An antibody Fv against a Bacillaceae helix-turn-helix regulator

The starting design was an antibody Fv that sat with its heavy and light chain loops across one face of a helix-turn-helix transcriptional regulator from Bacillaceae. All structures and effects here came from structure prediction, not measurement, and real binding may differ.

The target: MIIKAKLNEFTSTRIKKGFSQRGLGRAANLSGALINQIESNDRNPSPESAKKICDVLQVNFDDIFFTESVCKSEQEKQII

The starting design: VH: QVHLVQSGAEVKKPGASVKVSCKASGYTFTGHNMHWVRQAPGQRLEWMGWIYPYQDVARYSQKFQDRVTITRDTSASTAYMELSSLRSEDTAVYYCALNIRRGTNYFLNIWGQGTMVTVSS VL: DIVMTQSPDSLAVSLGERATINCKSSQNLYDDELNENLLAWYQQKPGQPPKLLFYWASTRASGVPDRFSGSGSGTDFTLTISSLQAEDVAVYYCHQVLIQPSTFGGGTKVEIK

Folding the sequences together gives this model.
Amino acid sequence: MIIKAKLNEFTSTRIKKGFSQRGLGRAANLSGALINQIESNDRNPSPESAKKICDVLQVNFDDIFFTESVCKSEQEKQII
Amino acid sequence: QVHLVQSGAEVKKPGASVKVSCKASGYTFTGHNMHWVRQAPGQRLEWMGWIYPYQDVARYSQKFQDRVTITRDTSASTAYMELSSLRSEDTAVYYCALNIRRGTNYFLNIWGQGTMVTVSS
Amino acid sequence: DIVMTQSPDSLAVSLGERATINCKSSQNLYDDELNENLLAWYQQKPGQPPKLLFYWASTRASGVPDRFSGSGSGTDFTLTISSLQAEDVAVYYCHQVLIQPSTFGGGTKVEIK
Repeated sequence: MIIKAKLNEFTSTRIKKGFSQRGLGRAANLSGALINQIESNDRNPSPESAKKICDVLQVNFDDIFFTESVCKSEQEKQII
Repeated sequence: QVHLVQSGAEVKKPGASVKVSCKASGYTFTGHNMHWVRQAPGQRLEWMGWIYPYQDVARYSQKFQDRVTITRDTSASTAYMELSSLRSEDTAVYYCALNIRRGTNYFLNIWGQGTMVTVSS
Repeated sequence: DIVMTQSPDSLAVSLGERATINCKSSQNLYDDELNENLLAWYQQKPGQPPKLLFYWASTRASGVPDRFSGSGSGTDFTLTISSLQAEDVAVYYCHQVLIQPSTFGGGTKVEIK
């Protein structure tokens, strides 16, 4: 299973809650680059990073994220 | 295997629009961003934007945001890039490109053959 | 935007000699979660699309000959061809993918002296 952002929902929620990408990263103890990469569909966040973001934005996982099944070998490569 | 096949060369006048297609095969079309990159003669590569076909979400370089539209047809496994209000400096080869390997999706290892767009009076 | 600066703009190298291409970014490209530098190198021959040579700065893409090496970290990166071959005549580009918009260097044209 991998985590992907609902791209429009993620970005809209961040903006409406008053965060820049850098500001959200800082508030979640994550980098602003990670937030940018998530919103660009360039990065699949870890469960820990996804939880930190949801906690800061005060939303549920399913409001801004979804999960997708991948084959075992692709999941192992994703851990890098 | 994975292939990206682009539409043929175009010659346009200033002020016109061009729409370049990129037909994908050999992978799950909706699962990966598809990028558009252009290169003017003798110039560097320039990223224009991407589309994530599953969510139908496109994002654009600020330079092109007012003139570019990236769309897709999932039933045809095809992406499109349309550039409007063409100028002579838009003369370039336009590429679609992507990477389907997880963990390295942002490194473009699969490229279309390129589409030459010439803008001349 | 992250500015990518390559040097030299062109170089001529005798067959079998070393070619060294430098790339400098305006920001640190190291990603703390991945423990990787989000920089790629591409080779482009006339009339062809770019070919990926290296990703994560130093990781060789499939099919890239051993004479190519990528090195560096942070803001300074190097592509080296240890023994130049005729087929290595091309333009080489670095590319940052840390933050969109991703950006390319200006290119380095490599020629045989």

Residues are numbered sequentially along each chain, not by an antibody scheme. Heavy Trp50, Tyr52 and Val57 gathered around target Leu7, while heavy Gln55 hydrogen-bonded to the nearby target backbone and heavy Arg59 to target Asn8. Heavy Asn33 and light Gln100 made hydrogen bonds in the target stretch from Asn36 to Asp42. Light Leu98 and Ile99 rested on target Ala33, and light Asp31 and Glu33 formed salt bridges with target Arg43. This design was the first lead against which variants were compared.

1. The first variant combined heavy Trp50→Asn, Arg101→Thr and Tyr106→Lys. It was expected to bind about as well as the start, and was not kept. The tryptophan had covered target Leu7 and Ser40, whereas the small asparagine only grazed Ser40. Thr101, however, found target Lys77 and Ile80, and Lys106 kept the tyrosine's contact with target Asp42 while adding a hydrogen bond to its backbone and packing against Gln37. Gains and losses may have cancelled.

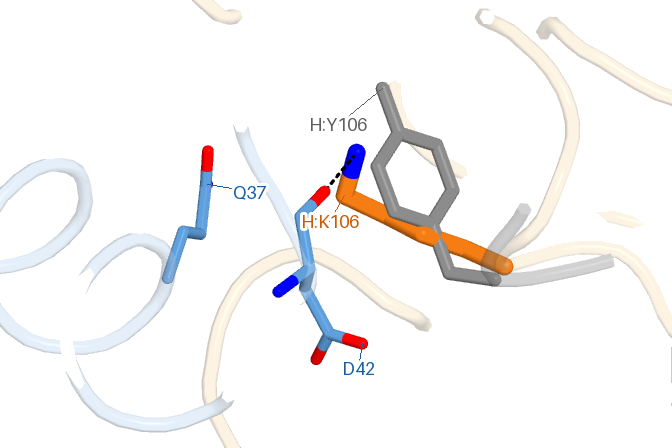
Heavy Tyr106→Lys beside target Gln37 and Asp42, with the old side chain gray, the new one orange and target residues blue. Each close-up shows one of several predicted models, with close polar atoms joined by dashes; the text follows the consensus of the predictions, so the two can differ.

2. Heavy Tyr52→Arg and Arg59→Tyr, with light Glu33→Tyr, gave what was expected to be a much weaker binder, and the start remained the lead. No reliable pose emerged, so only the old contacts offered clues. Tyr52 had lain against target Leu7 and Asn41, Arg59 had bonded to target Asn8, and Glu33 had paired with target Arg43. The swaps put a charge beside a hydrophobic leucine and removed a salt-bridge partner, and either could have been costly.

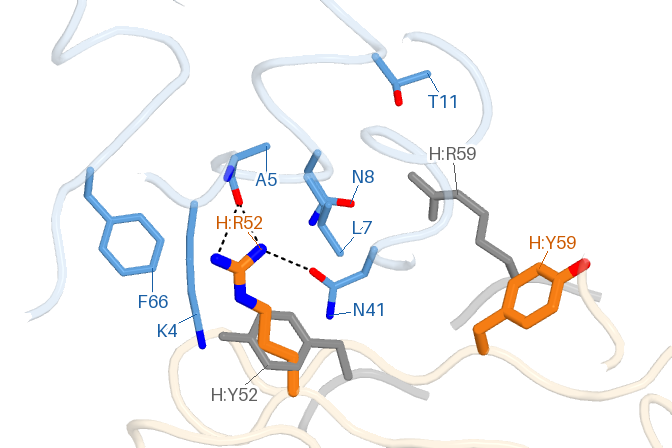
Heavy Tyr52→Arg and Arg59→Tyr, with target residues including Leu7, Asn8, Thr11 and Asn41.

3. Next came heavy Arg59→Thr and Gly103→Asn with light Asp31→Tyr. A far weaker binder was expected, with no dependable pose, and the swaps were dropped. Threonine was probably too short to reach target Asn8 as arginine had, and tyrosine could not replace the aspartate's charge at target Arg43. Gly103 had made no steady contact, though glycine can permit unusual loop shapes. This variant and the previous one each lost both Arg59 and a light chain acid, so those effects could not be separated.

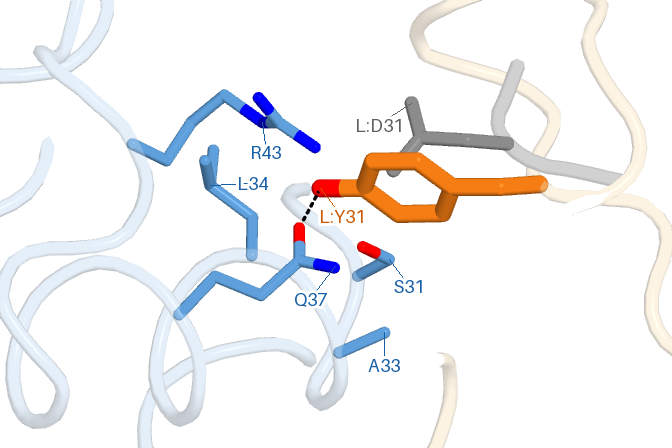
Light Asp31→Tyr, with target residues including Ala33, Gln37 and Arg43.

4. With heavy Tyr52→Arg, heavy Arg101→Glu and light Leu38→Val, the Fv was expected to be much weaker than the current lead, which stayed in place. The complex could not be modelled with confidence. Arg101 had no steady contact and Leu38 only brushed target Gln37. That left the loss of Tyr52's ring from target Leu7 and Asn41 as the likeliest cause, particularly as the second variant shared it, although it was never tried alone.

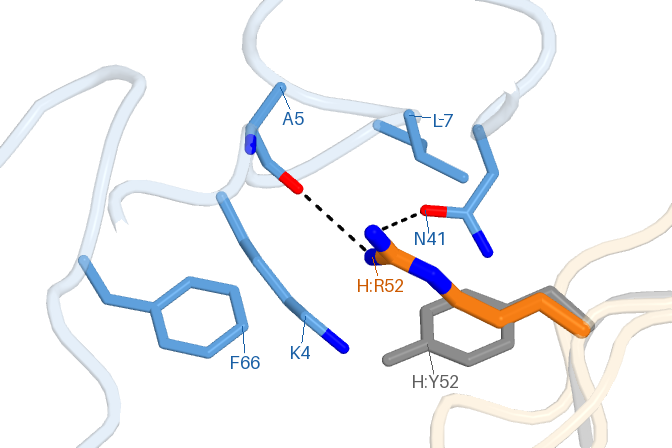
Heavy Tyr52→Arg, with target Lys4, Ala5, Leu7, Asn41 and Phe66.

5. Heavy Asn33→Thr, Val57→Lys and Arg102→Ser were made together. This variant was expected to be a far weaker binder and was set aside. Its pose was uncertain, and each swap had disturbed a contact. Asn33 had hydrogen-bonded to target Asn41 and the Ser40 backbone, Val57 had packed against target Leu7, and Arg102 had touched target Ile2 and paired with Glu74, albeit near the like-charged Lys4. Losing the amide or placing lysine against the leucine could each have hurt.

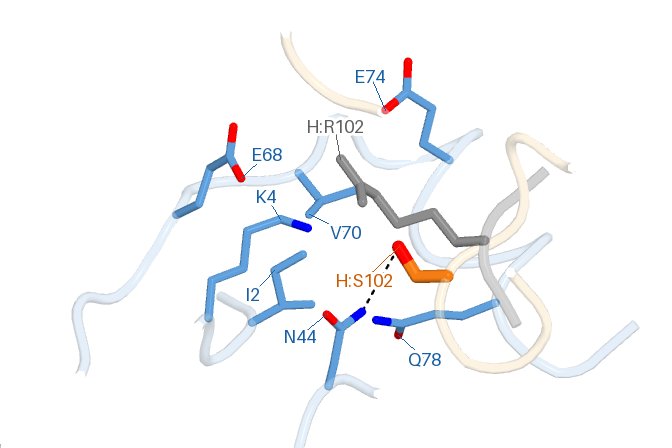
Heavy Arg102→Ser, with target residues including Ile2, Lys4 and Glu74.

6. Heavy Thr104→Ser joined light Glu33→Asp and Leu98→Tyr. The result was expected to be a stronger binder, and it became the current lead. Asp33 preserved the salt bridge to target Arg43 with a shorter side chain. Tyr98, like the leucine, packed on target Ala33 and bonded through its backbone to Gln37. Ser104 just reached target Asp42, while heavy Gln55 slipped off target Lys6. Such similar contacts did not explain the gain.

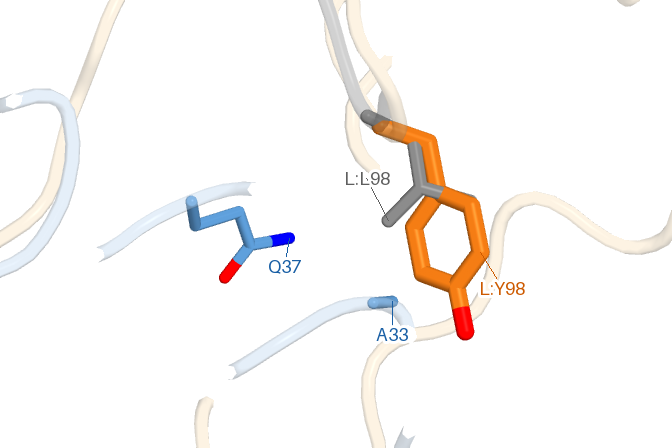
Light Leu98→Tyr beside target Ala33 and Gln37.

7. On that new lead came heavy Asn105→Gly and light Gln100→His. A stronger binder was expected, and both swaps were carried forward. Histidine kept the backbone hydrogen bond to target Asn36 and the packing on Ser40, but gave up the glutamine's hydrogen bonds to Ser40 and Asp42. Heavy position 105 had no steady contact before or after. Glycine may have eased the loop's shape, but the contacts themselves showed no reason for the improvement.

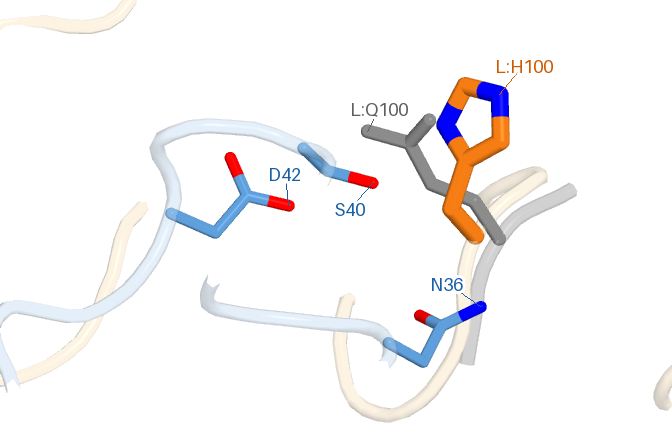
Light Gln100→His, with target Asn36, Ser40 and Asp42.

8. Heavy Val57→Phe, light Ser62→Gly and light Ile99→Phe left the expected binding essentially unchanged, so the current lead stood. Phe57 covered target Leu7 and Asn8 as valine had. Phe99 retained target Ala33 and Asn36 and extended to Arg22, while Gly62 lost a faint contact with target Ile80. Elsewhere, heavy Arg59 let go of target Asn8, and heavy Tyr106 lost its bond to the Asp42 backbone and its packing on Arg43. The larger rings seemed to fit without a net benefit.

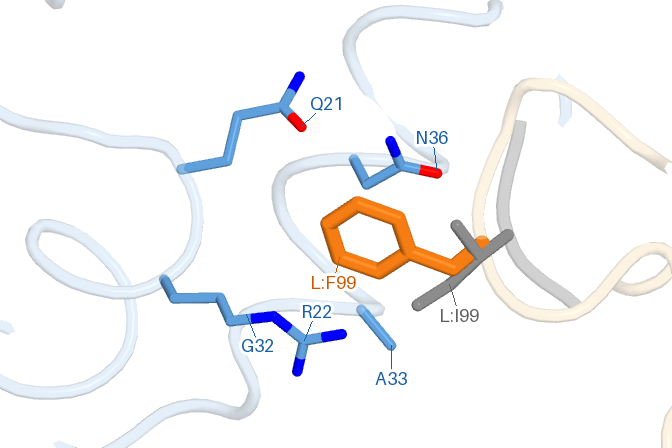
Light Ile99→Phe, with target residues including Arg22, Ala33 and Asn36.

9. The next swaps were heavy Gln55→Pro, heavy Asn109→Leu and light Leu38→Tyr. They made an expected binder far weaker than the current lead, with no trustworthy pose, and none was kept. Gln55 had bonded to the backbone of target Ala5 and Leu7. Proline cannot donate such bonds and also constrains a loop, making it a plausible culprit. Still, Asn109 had packed against target Ile80, and a bulky tyrosine at light 38 might have crowded target Gln37.

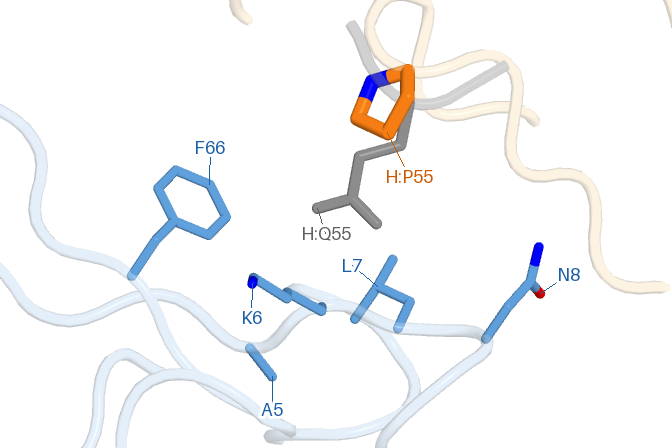
Heavy Gln55→Pro, with target Ala5, Lys6, Leu7, Asn8 and Phe66.

10. Heavy Gly31→Thr and Asn99→Phe, together with light Thr59→Asn, were expected to make a stronger binder, and this variant took over as the current lead. The pose shifted, and the backbone of Thr31 bonded to target Asn41 where glycine had made no steady contact. The other two positions stayed out of steady contact. Heavy Gln55 lost its bond to target Ala5, heavy Tyr106 left target Asp42, and heavy Arg101 came near the like-charged target Arg43. The benefit may have come from the overall repositioning, and no single swap could claim it.

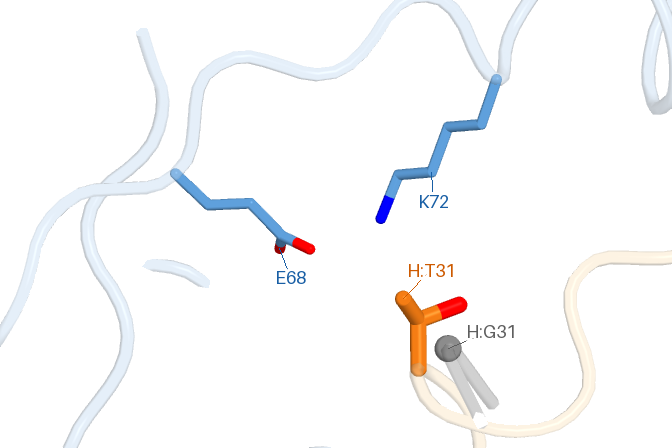
Heavy Gly31→Thr, with target Glu68 and Lys72.

11. Heavy Arg102→Pro and Asn109→Asp were paired with light Leu34→Ser. The variant was expected to be a weaker binder and was not adopted. None of these positions held a steady contact in the current lead or afterwards, so the effect was presumably indirect. The pose moved, breaking the bond from heavy Thr31 to target Asn41. Heavy Gln55 regained target Ala5 and heavy Arg101 drew away from target Arg43, apparently without making up the loss.

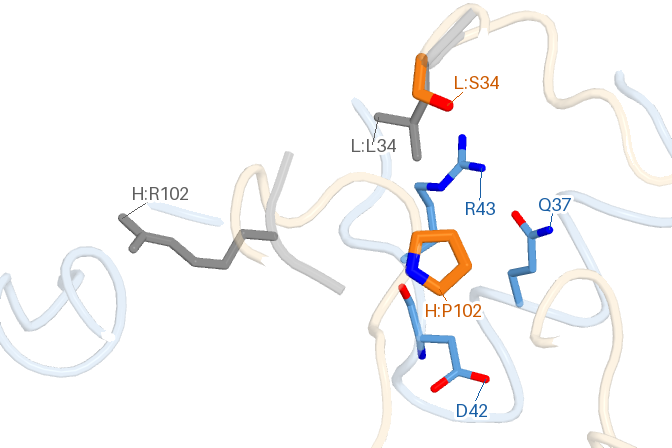
Heavy Arg102→Pro and light Leu34→Ser, with target Gln37, Asp42 and Arg43 and the old binder laid onto the new pose.

12. For heavy Arg102→Pro with heavy Leu108→Ile, the expected strength was level with the current lead, which was retained. Neither original residue had a steady contact. Pro102 now skimmed target Ile80, and Ile108 packed against target Ile79. Proline therefore appeared tolerable here, at least in this pairing, while the added hydrophobic contact at the target's tail brought no evident gain.

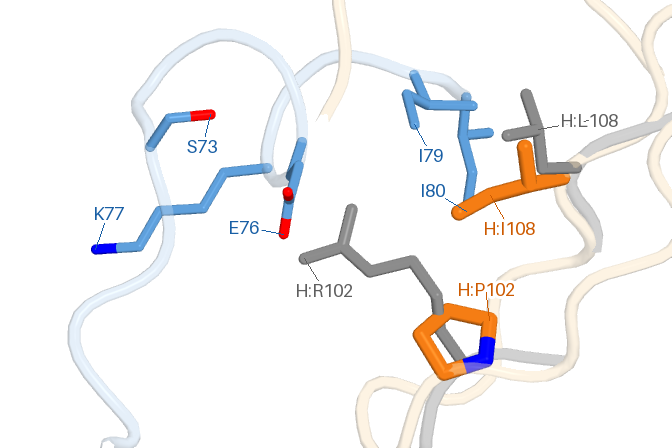
Heavy Arg102→Pro and Leu108→Ile, with target residues including Glu76, Lys77, Ile79 and Ile80.

13. Heavy Arg102→Pro was then combined with light Leu34→Ser alone. A weaker binder was expected, and the current lead stayed. Pro102 made no steady contact, Ser34 only grazed target Arg43, and the bond from heavy Thr31 to target Asn41 disappeared. Taken with the previous two variants, this pointed toward the serine, unless Ile108 had masked a cost of proline. Leu34 may have supported the loop that carries the light chain acids.

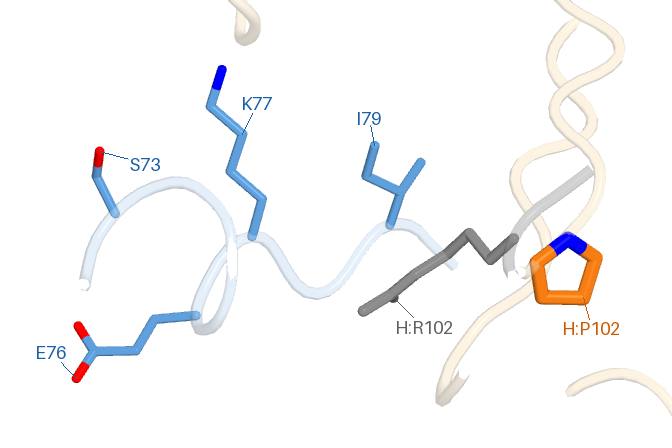
Heavy Arg102→Pro, with target Ser73, Glu76, Lys77 and Ile79.

14. Heavy Tyr54→Lys, heavy Phe99→Leu and light Tyr98→Leu produced a variant expected to be weaker than the current lead, and it was discarded. Lys54 still touched target Phe66 and added a salt bridge to Glu68. Leu98 kept the tyrosine's contacts with target Ala33 and Gln37, and heavy position 99 remained out of steady contact. The pose shifted, bringing heavy His32 onto target Glu76 and light Leu34 onto Arg43 but separating heavy Thr31 from target Asn41. The aromatic residues may have helped set the lead's orientation.

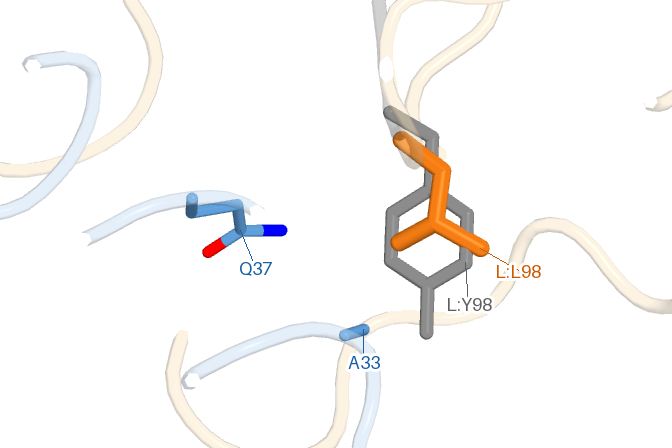
Light Tyr98→Leu, with target Ala33 and Gln37.

15. Heavy Thr31→Asn with heavy Tyr54→Gly was expected to be neither clearly stronger nor weaker, leaving the current lead in place. Asn31 barely reached target Asn41, and glycine abandoned target Phe66. Meanwhile heavy Tyr52 bonded to target Lys4, and heavy Gln55 regained the Ala5 backbone while leaving Lys6. Neither the Tyr54 ring nor the Thr31 bond thus seemed indispensable, so losing that bond was probably not the whole explanation for the earlier declines.

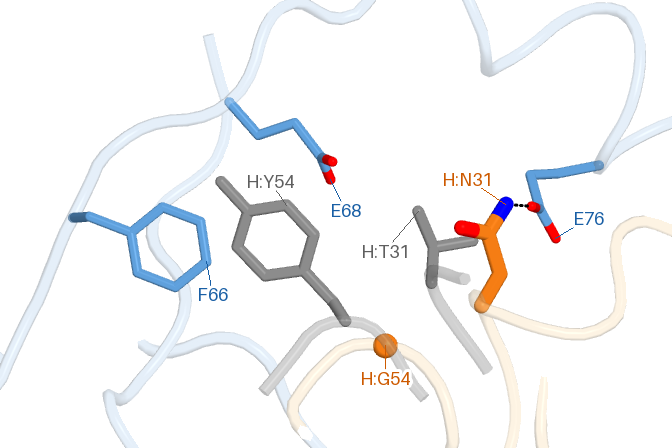
Heavy Thr31→Asn and Tyr54→Gly, with target Phe66, Glu68 and Glu76.

The best design was the tenth variant, expected to be a far stronger binder than the start and modelled with a confident interface. It carried heavy Gly31→Thr, Asn99→Phe, Thr104→Ser and Asn105→Gly, with light Glu33→Asp, Thr59→Asn, Leu98→Tyr and Gln100→His.

Its sequence: VH: QVHLVQSGAEVKKPGASVKVSCKASGYTFTTHNMHWVRQAPGQRLEWMGWIYPYQDVARYSQKFQDRVTITRDTSASTAYMELSSLRSEDTAVYYCALFIRRGSGYFLNIWGQGTMVTVSS VL: DIVMTQSPDSLAVSLGERATINCKSSQNLYDDDLNENLLAWYQQKPGQPPKLLFYWASNRASGVPDRFSGSGSGTDFTLTISSLQAEDVAVYYCHQVYIHPSTFGGGTKVEIK

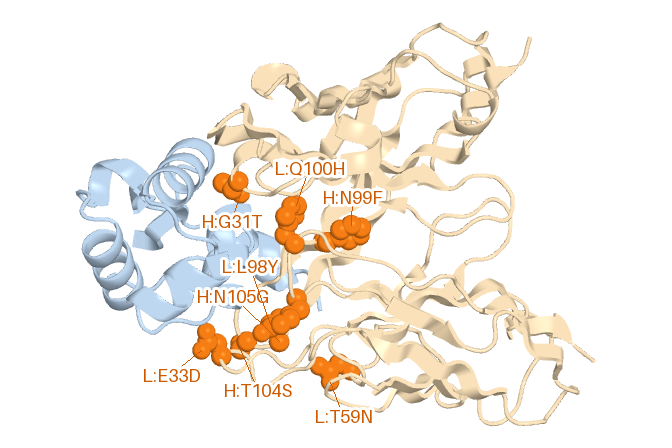
The whole final complex, with the target pale blue, the binder pale orange and side chains that differ from the start as orange spheres.

The predictions favored aromatic or hydrophobic cover for target Leu7, supplied by heavy Trp50, Tyr52 and Val57, although one variant absorbed the loss of Trp50. Around it they favored hydrogen-bonding side chains: heavy Gln55 for the Leu7 backbone, heavy Arg59 for target Asn8 and Thr11, and heavy Asn33 for target Ser40 and Asn41. Target Arg43 was best met by acids at light 31 and 33, with leucine retained at light 34. Along target Ala33 to Ser40, light Tyr98, Ile99 and His100 provided packing and backbone hydrogen bonds. Small residues at heavy 104 and 105 and phenylalanine at heavy 99 accompanied the gains, perhaps by shaping the loop.

The predictions argued against positive charges beside target Leu7, proline at heavy 55, and tyrosine in place of the acids facing target Arg43. Extra contacts with target Arg22, Glu68 or Ile79 brought no net gain. Because every swap came with others, these preferences remain inferences from combinations.